Researcher: How does a small helical binder grip a surface where exposed hydrophobic side chains and backbone groups lie among charged residues? The target is D,D-heptose 1,7-bisphosphate phosphatase from a Verrucomicrobiota bacterium.

Target sequence: MKSGRFKAVFLDRDGTLMVDPGYPSKPEQVQVLAGVKEGLTSLRSAGFTLVIVTNQSGIGRGFFTETDFWAVQTRLGTLLGVDLINTTYFCPDHPEKASNRRKPGPGMLFEAADDLDISLGESFMIGDKASDIEAGLNAGVKACVWITEAANVTFAGRKNVWIAPDFKTAVELVLLGEVPKV

Starting minibinder, 93 residues: DVFDELMKEVDKFEKELEENGPDFDELERMLKKLFRRLLRLQENYRENGGGNGDFTSEELIELKTEFQRLKHKFKRKRREKDDDDDDKDDKKR

Predicted starting complex, target first:
């Protein structure tokens, strides 16, 4: 059977899907951000595969364990519902010893594309940090949406980096498939 | 019991992965097959309005979490194997 390429949205976790409490390690620290569940539902309905890609250097720094990470993931899944996020990739590396899997490296996005038969050029990255956007650009995604309040934009002039004030707006931009150019 | 069967498959895979000299190519094929099966189950769950009687939402979350943990473990061990082979190959220049 011929398999088609699938389009995806790659998602940062901390600061994008949930409040970033600084090295979250316990389920009770999970607070899903407003509009996230609704936005993820819309993306799934539009046919996107949804993939979390998250740096978790707290593991490599020794602040918490992989078991702690999975407990947080389980709580997040309970809050979002089982059927929205298809899978998760994480990088536990200490920043000083990081592989190309640690964002802004694209390694986790490449792994996901291989595993899930994803067309990166038809896919998007949503995140709240510059390293998220760089990882998406380095992977060759169609566009990245940077969730930020700041008018001061590190990626000024980049046609495929879009700005949104929140997750709801970021999803609206992805669903339109087009960003107003300046 | 579909949940118990799938959890047993995950456990069996993990045990084979931890054996001395695992066959990473065969394990990768098994992992991809299991992954496609789990994605299908997730989609069926969604299509049936949150239940078909085979899984609770908590069971499906647990199964998915265990599979994701296993996938990450496999990928880590595969990378470690590939790094060792690259070192031994003494790449031309």
């Amino acid at each position: 059977m011929k398999s088609g390429r699938f389009k995806a949205v790659f998602l940062d976790r901390d600061g994008t899907l949930m409040v970033d409490p600084g090295y979250p390690s316990k389920p009770e620290q999970v607070q899903v951000l407003a509009g996230v569940k609704e936005g993820l539902t819309s993306l799934r309905s539009a046919g996107f595969t949804l993939v979390i890609v998250t740096n978790q250097s707290g593991i490599g720094r020794g602040f918490f364990t992989e078991t702690d990470f999975w407990a947080v993931q389980t709580r997040l899944g309970t809050l979002l519902g089982v059927d929205l996020i298809n899978t998760t990739y994480f990088c536990p590396d200490h920043p000083e010893k990081a592989s190309n899997r640690r964002k802004p490296g694209p390694g986790m996005l490449f792994e996901a594309a291989d595993d899930l038969d994803i067309s990166l050029g038809e896919s998007f990255m949503i995140g709240d940090k510059a390293s998220d956007i760089e990882a998406g650009l380095n992977a060759g995604v169609k566009a990245c949406v940077w969730i930020t309040e700041a008018a001061n934009v590190t990626f000024a002039g980049r046609k495929n980096v879009w700005i949104a004030p929140d997750f709801k707006t970021a999803v609206e931009l992805v669903l339109l498939g087009e960003v107003p150019k300046v | 019991d579909v949940f118990d069967e799938l959890m047993k498959e995950v456990d069996k895979f993990e045990k084979e992965l931890e054996e001395n000299g695992p066959d990473f190519d065969e394990l990768e094929r098994m992992l991809k097959k299991l992954f496609r099966r789990l994605l299908r189950l997730q989609e069926n769950y969604r299509e049936n309005g949150g239940g078909n009687g085979d899984f609770t939402s908590e069971e499906l979350i647990e199964l998915k979490t265990e599979f994701q943990r296993l996938k990450h473990k496999f990928k880590r061990k595969r990378r470690e194997k590939d790094d060792d082979d690259d070192d031994k190959d003494d790449k031309k220049r």

Modeller: It has to cover the greasy patches while finding partners for the polar groups it buries, here using its second and third helices. All the structures and outcomes we discuss are computed predictions, untested by experiment.

Researcher: What does I61K do, in the binder's third helix?

Modeller: The variant ranks worse. Isoleucine rests against target T78 and V82, whereas lysine only grazes them. A flexible, charged chain probably covers this patch poorly.

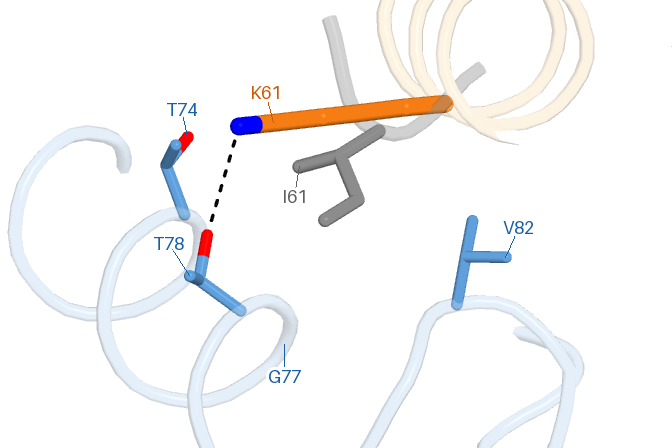
I61K beside target T74, G77, T78 and V82, with the old side chain gray, the new one orange and target residues blue. In every panel, a dashed line is a polar contact in that particular model; the text goes by what most predictions agree on, which may be fewer bonds.

Researcher: And R46F, in the second helix?

Modeller: It is expected to hurt. Arginine lies against target R44 and D83 and hydrogen-bonds to target S45. Phenylalanine adds contact with target L84 and removes the like charge near R44, but loses that bond, so polar character may matter more than extra packing.

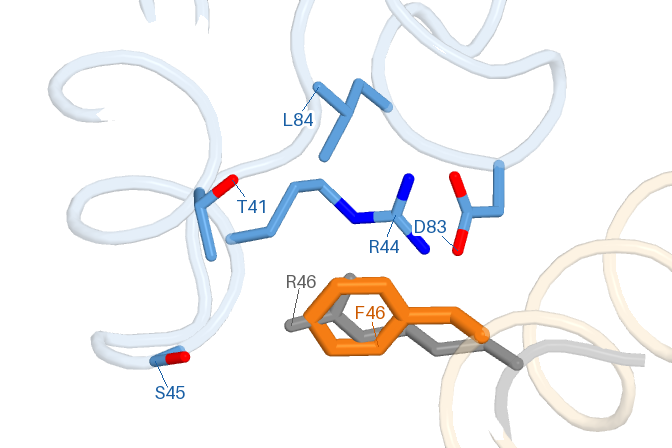
R46F with target R44, S45, D83 and L84.

Researcher: What about F35L, on the same helix?

Modeller: Predicted affinity increases, and this becomes the baseline. Leucine gives up the ring's contact with target T87 but keeps D115 and L116. Binder K32 now meets target D114, and binder L39 meets target N86, suggesting that the smaller side chain lets the helix settle more snugly.

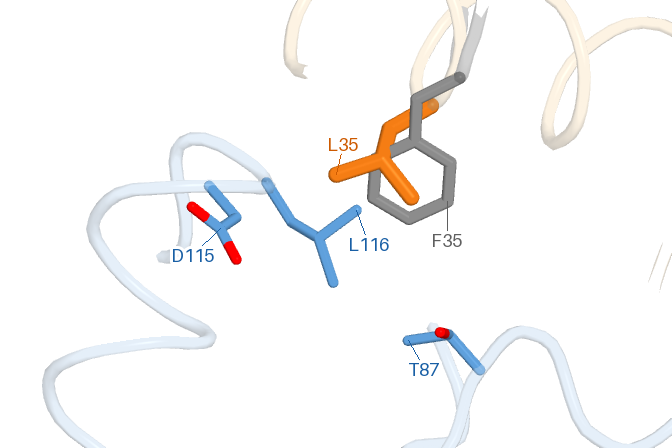
F35L with target T87, D115 and L116.

Researcher: With L35 in place, how does Q42S/Q68A fare?

Modeller: It ranks far worse. Binder Q42 hydrogen-bonds to target N86 and the backbone of V82 and I85, while serine scarcely reaches D83. Binder Q68 bonds to the target's T88 backbone and touches W70 and T87; alanine keeps only W70. Long amides seem suited to reaching exposed backbone, though the loss can't be divided between the swaps.

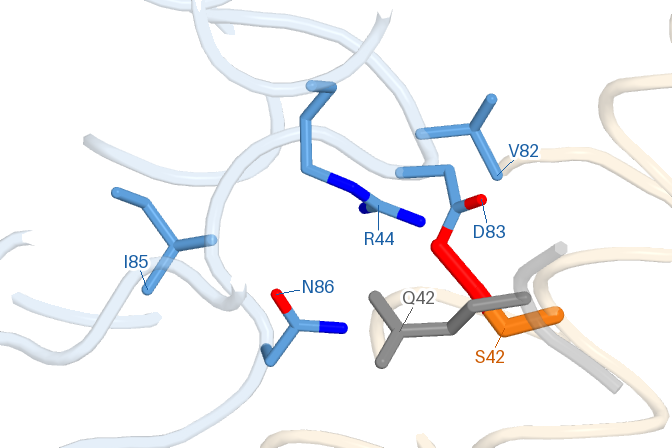
Q42S with target V82, D83, I85 and N86.

Researcher: What if the charge is reversed with E43K?

Modeller: The predicted effect is strongly negative. Glutamate forms a salt bridge with target R44, while lysine finds no lasting partner and is probably repelled by that arginine.

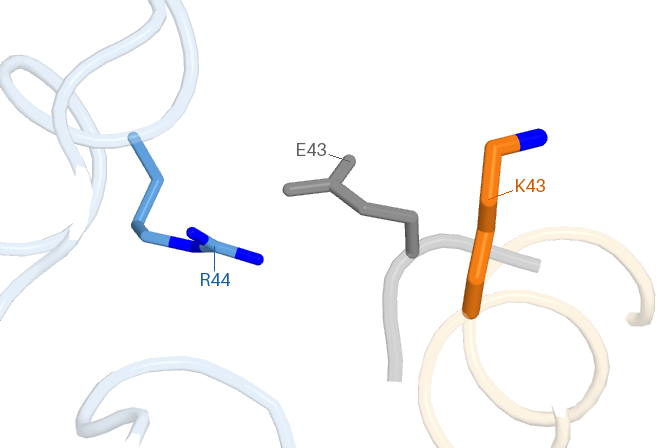
E43K with target R44.

Researcher: How about R36W, also in the second helix?

Modeller: The ranking is about the same, so R36 stays. Arginine touches target F6, and tryptophan keeps that contact and adds target L116, with no evident benefit.

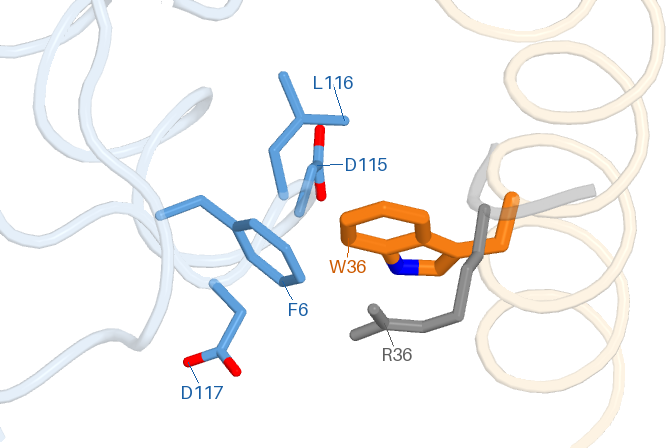
R36W with target F6, D115, L116 and D117.

Researcher: And R46Y?

Modeller: By the model, it is much less likely to bind. Tyrosine still lies against target R44 and D83, but trades the S45 hydrogen bond for bonds to the V82 and D83 backbone. Binder Q42 loses its own backbone bonds to that loop, so the new contacts may come at a neighbour's expense.

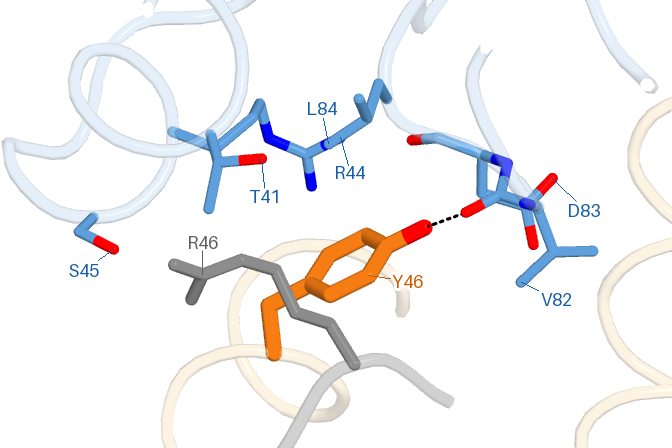
R46Y with target R44, S45, V82 and D83.

Researcher: What happens with E43W/K71I, one swap on each helix?

Modeller: Predicted affinity decreases. Tryptophan rests on target R44 and G47 without a salt bridge. Isoleucine keeps lysine's contact with target Y89 but drops its hydrogen bonds to T87 and the T88 backbone. Binder Q42 loses its hydrogen bonds too, and either swap could be responsible.

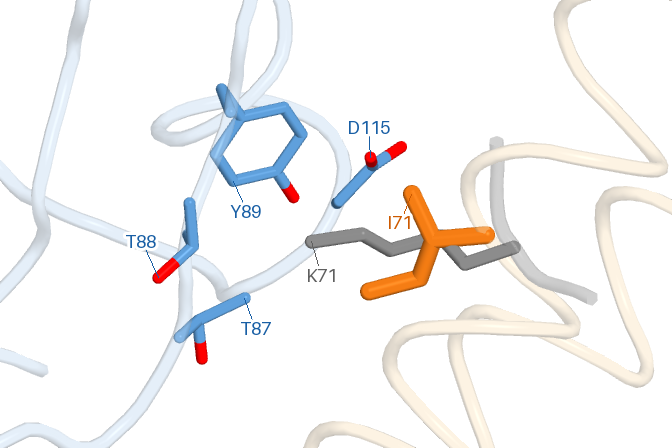
K71I with target T87, T88 and Y89.

Researcher: And L35H/E43D?

Modeller: The pair is expected to hurt. Histidine stays against target L116 and hydrogen-bonds to T87, but leaves D115. Aspartate preserves the bridge to target R44. A polar ring may suit position 35 poorly, or the shorter acid may strain to reach; this variant can't separate them.

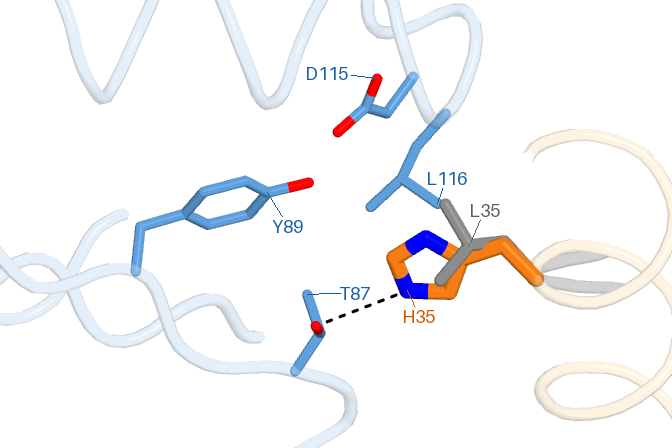
L35H with target T87, Y89, D115 and L116.

Researcher: What does R46M give?

Modeller: It ranks far worse. Methionine touches only target R44, losing D83 and S45. Like both aromatic replacements, it lacks arginine's charged, hydrogen-bonding tip, which plausibly suits a spot near the acidic D83.

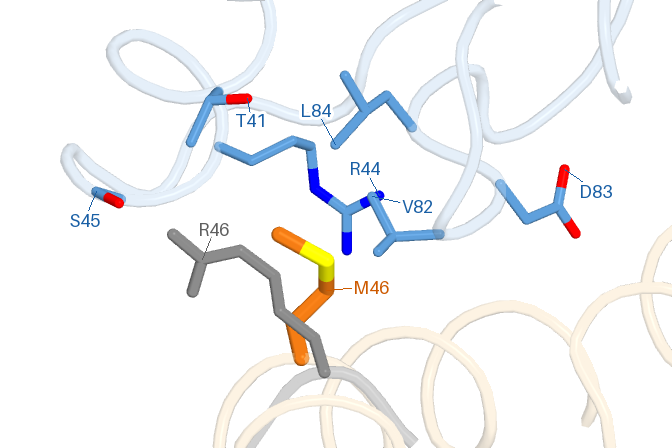
R46M with target R44, S45 and D83.

Researcher: How about S57A, early in the third helix?

Modeller: The predicted effect is neutral, and the baseline stands. Serine and alanine both just brush target V82, so the hydroxyl appears to contribute little.

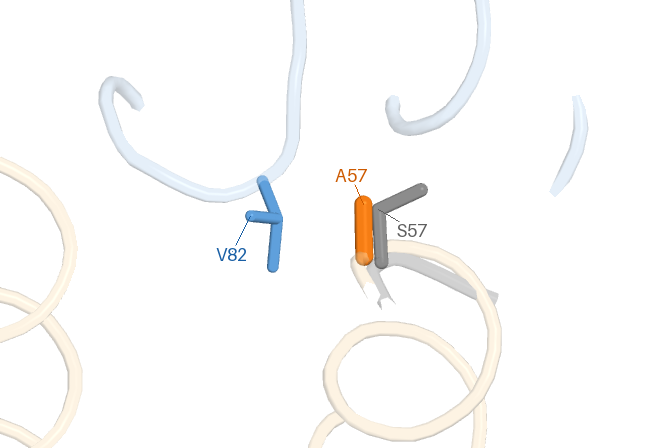
S57A with target V82.

Researcher: And K71G?

Modeller: Predicted affinity is essentially unchanged, and the swap isn't kept. Glycine loses lysine's contacts with target T87, T88 and Y89, while binder R36 gains bonds to the target's D114 and D115 backbone. Either these compensate or K71 matters little. That casts suspicion on E43W in the earlier pair, without proving it.

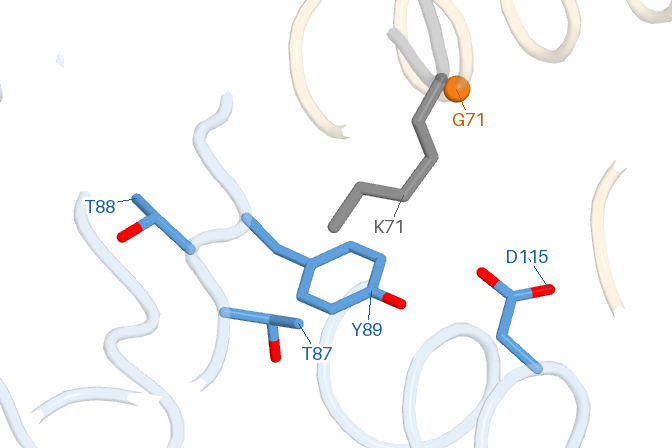
K71G with target T87, T88 and Y89.

Researcher: What about R36S?

Modeller: It is expected to hurt a great deal. Serine loses the contact with target F6, and binder R46 loses its bond to target S45. Since tryptophan is tolerated, size may matter more than charge here, though the contacts don't fully explain so large a drop.

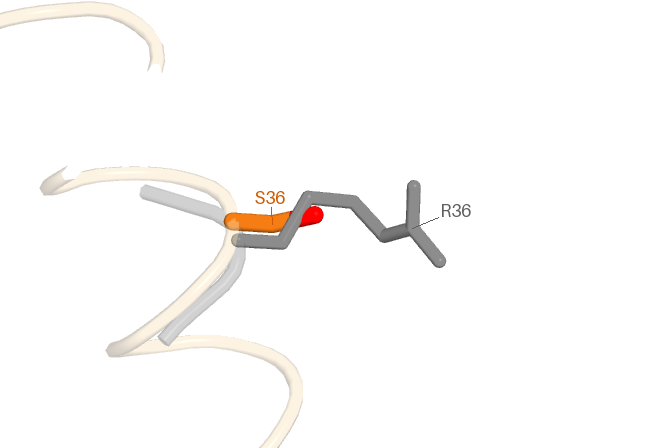
R36S, with the old binder laid onto the new pose and no target residue near enough to draw.

Researcher: How does I61L compare?

Modeller: It ranks about level, so the baseline keeps isoleucine. Leucine covers the same target T74, T78 and V82 and adds G77, while binder T65 loses its hydrogen bond to T74. Either branched hydrophobe seems to fit.

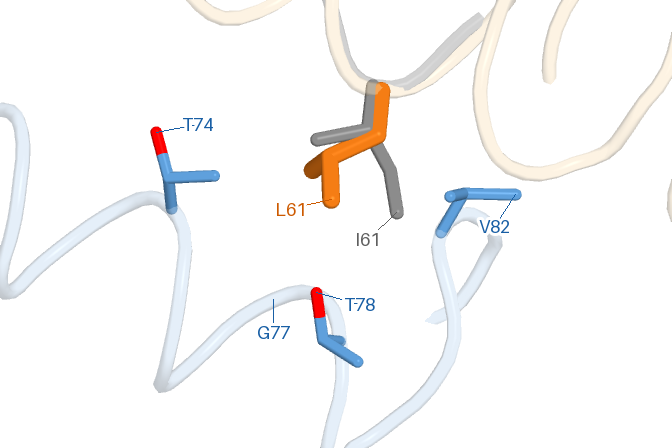
I61L with target T74, G77, T78 and V82.

Researcher: And I61L/H72Y?

Modeller: This variant is less likely to bind, by the model. Leucine now misses target T78. Tyrosine keeps histidine's contact with target F90, adds W70, and hydrogen-bonds to R101 and the F90 backbone. As I61L alone is neutral, H72Y is the likelier cost in this pairing, although its added contacts don't show why.

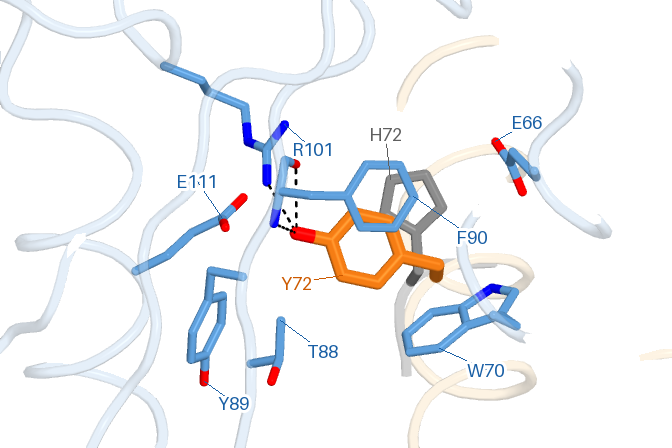
H72Y with target W70, F90 and R101.

Researcher: What about I61L/K64M?

Modeller: The predicted effect is positive, and both swaps enter the baseline. Leucine sits against target G77, T78 and V82. Methionine gives up lysine's hydrogen bonds to the target's V82 and I85 backbone and only skims those residues and N86. The neutral result for I61L alone points to K64M, at least alongside leucine. The contacts don't explain the gain, but methionine may avoid the cost of partly burying a charge.

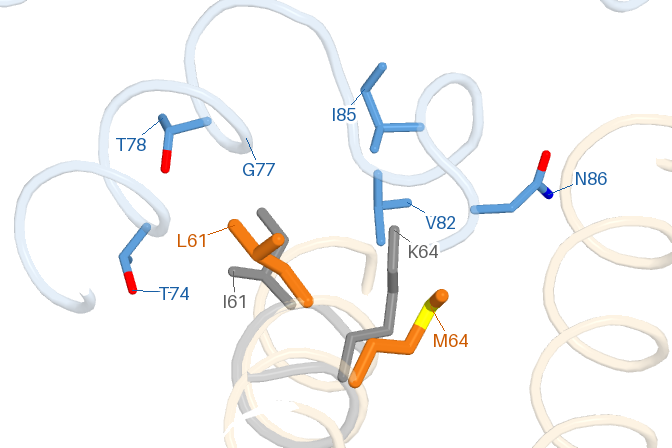
I61L/K64M with target G77, T78, V82, I85 and N86.

Researcher: On that baseline, what does T65I/H72Y do?

Modeller: Predicted affinity holds about steady, and neither swap is kept. Threonine hardly reaches target W70 and T74, whereas isoleucine settles against Q73 and T74. Tyrosine adds target E66 and P92 to the F90 contact. More contact brings no net gain, though opposing effects could be cancelling.

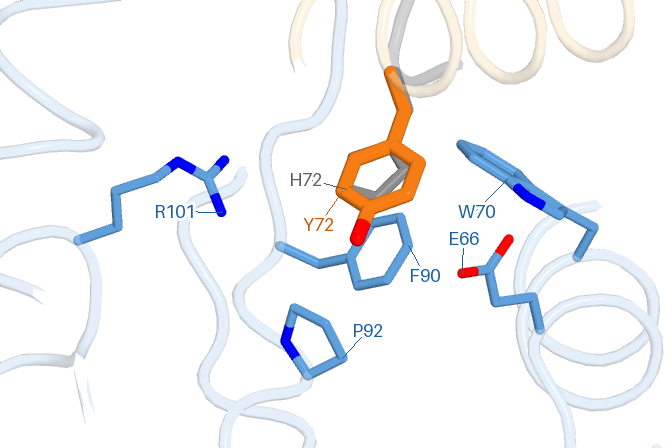
H72Y with target E66, F90 and P92.

Researcher: Which design is best overall?

Modeller: The one carrying F35L/I61L/K64M, which ranks far better than the start and has a confidently predicted interface.

Final sequence: DVFDELMKEVDKFEKELEENGPDFDELERMLKKLLRRLLRLQENYRENGGGNGDFTSEELLELMTEFQRLKHKFKRKRREKDDDDDDKDDKKR

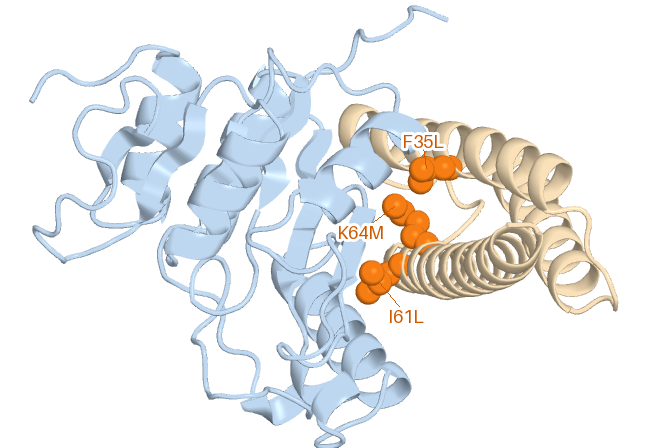
The final complex, with the target pale blue, the binder pale orange and side chains that differ from the start as orange spheres.

Researcher: So what does this target want from a binder?

Modeller: The predictions favor aliphatic side chains at binder positions 35 and 61: leucine against target D115 and L116, and leucine or isoleucine over target T78 and V82. Alongside L61, they prefer methionine to lysine at 64. On the polar side, they favor binder E43 facing target R44, binder R46 near target D83, and keeping the Q42 and Q68 pair that reaches the target's backbone. Binder position 36 seems to need a large side chain, while 57 and 71 appear more forgiving.

They argue against lysine at 43 or 61, aromatic or methionine replacements at 46, serine at 36, and shortening both glutamines together. Extra contacts alone, as with tyrosine at 72, are no reason to expect tighter binding.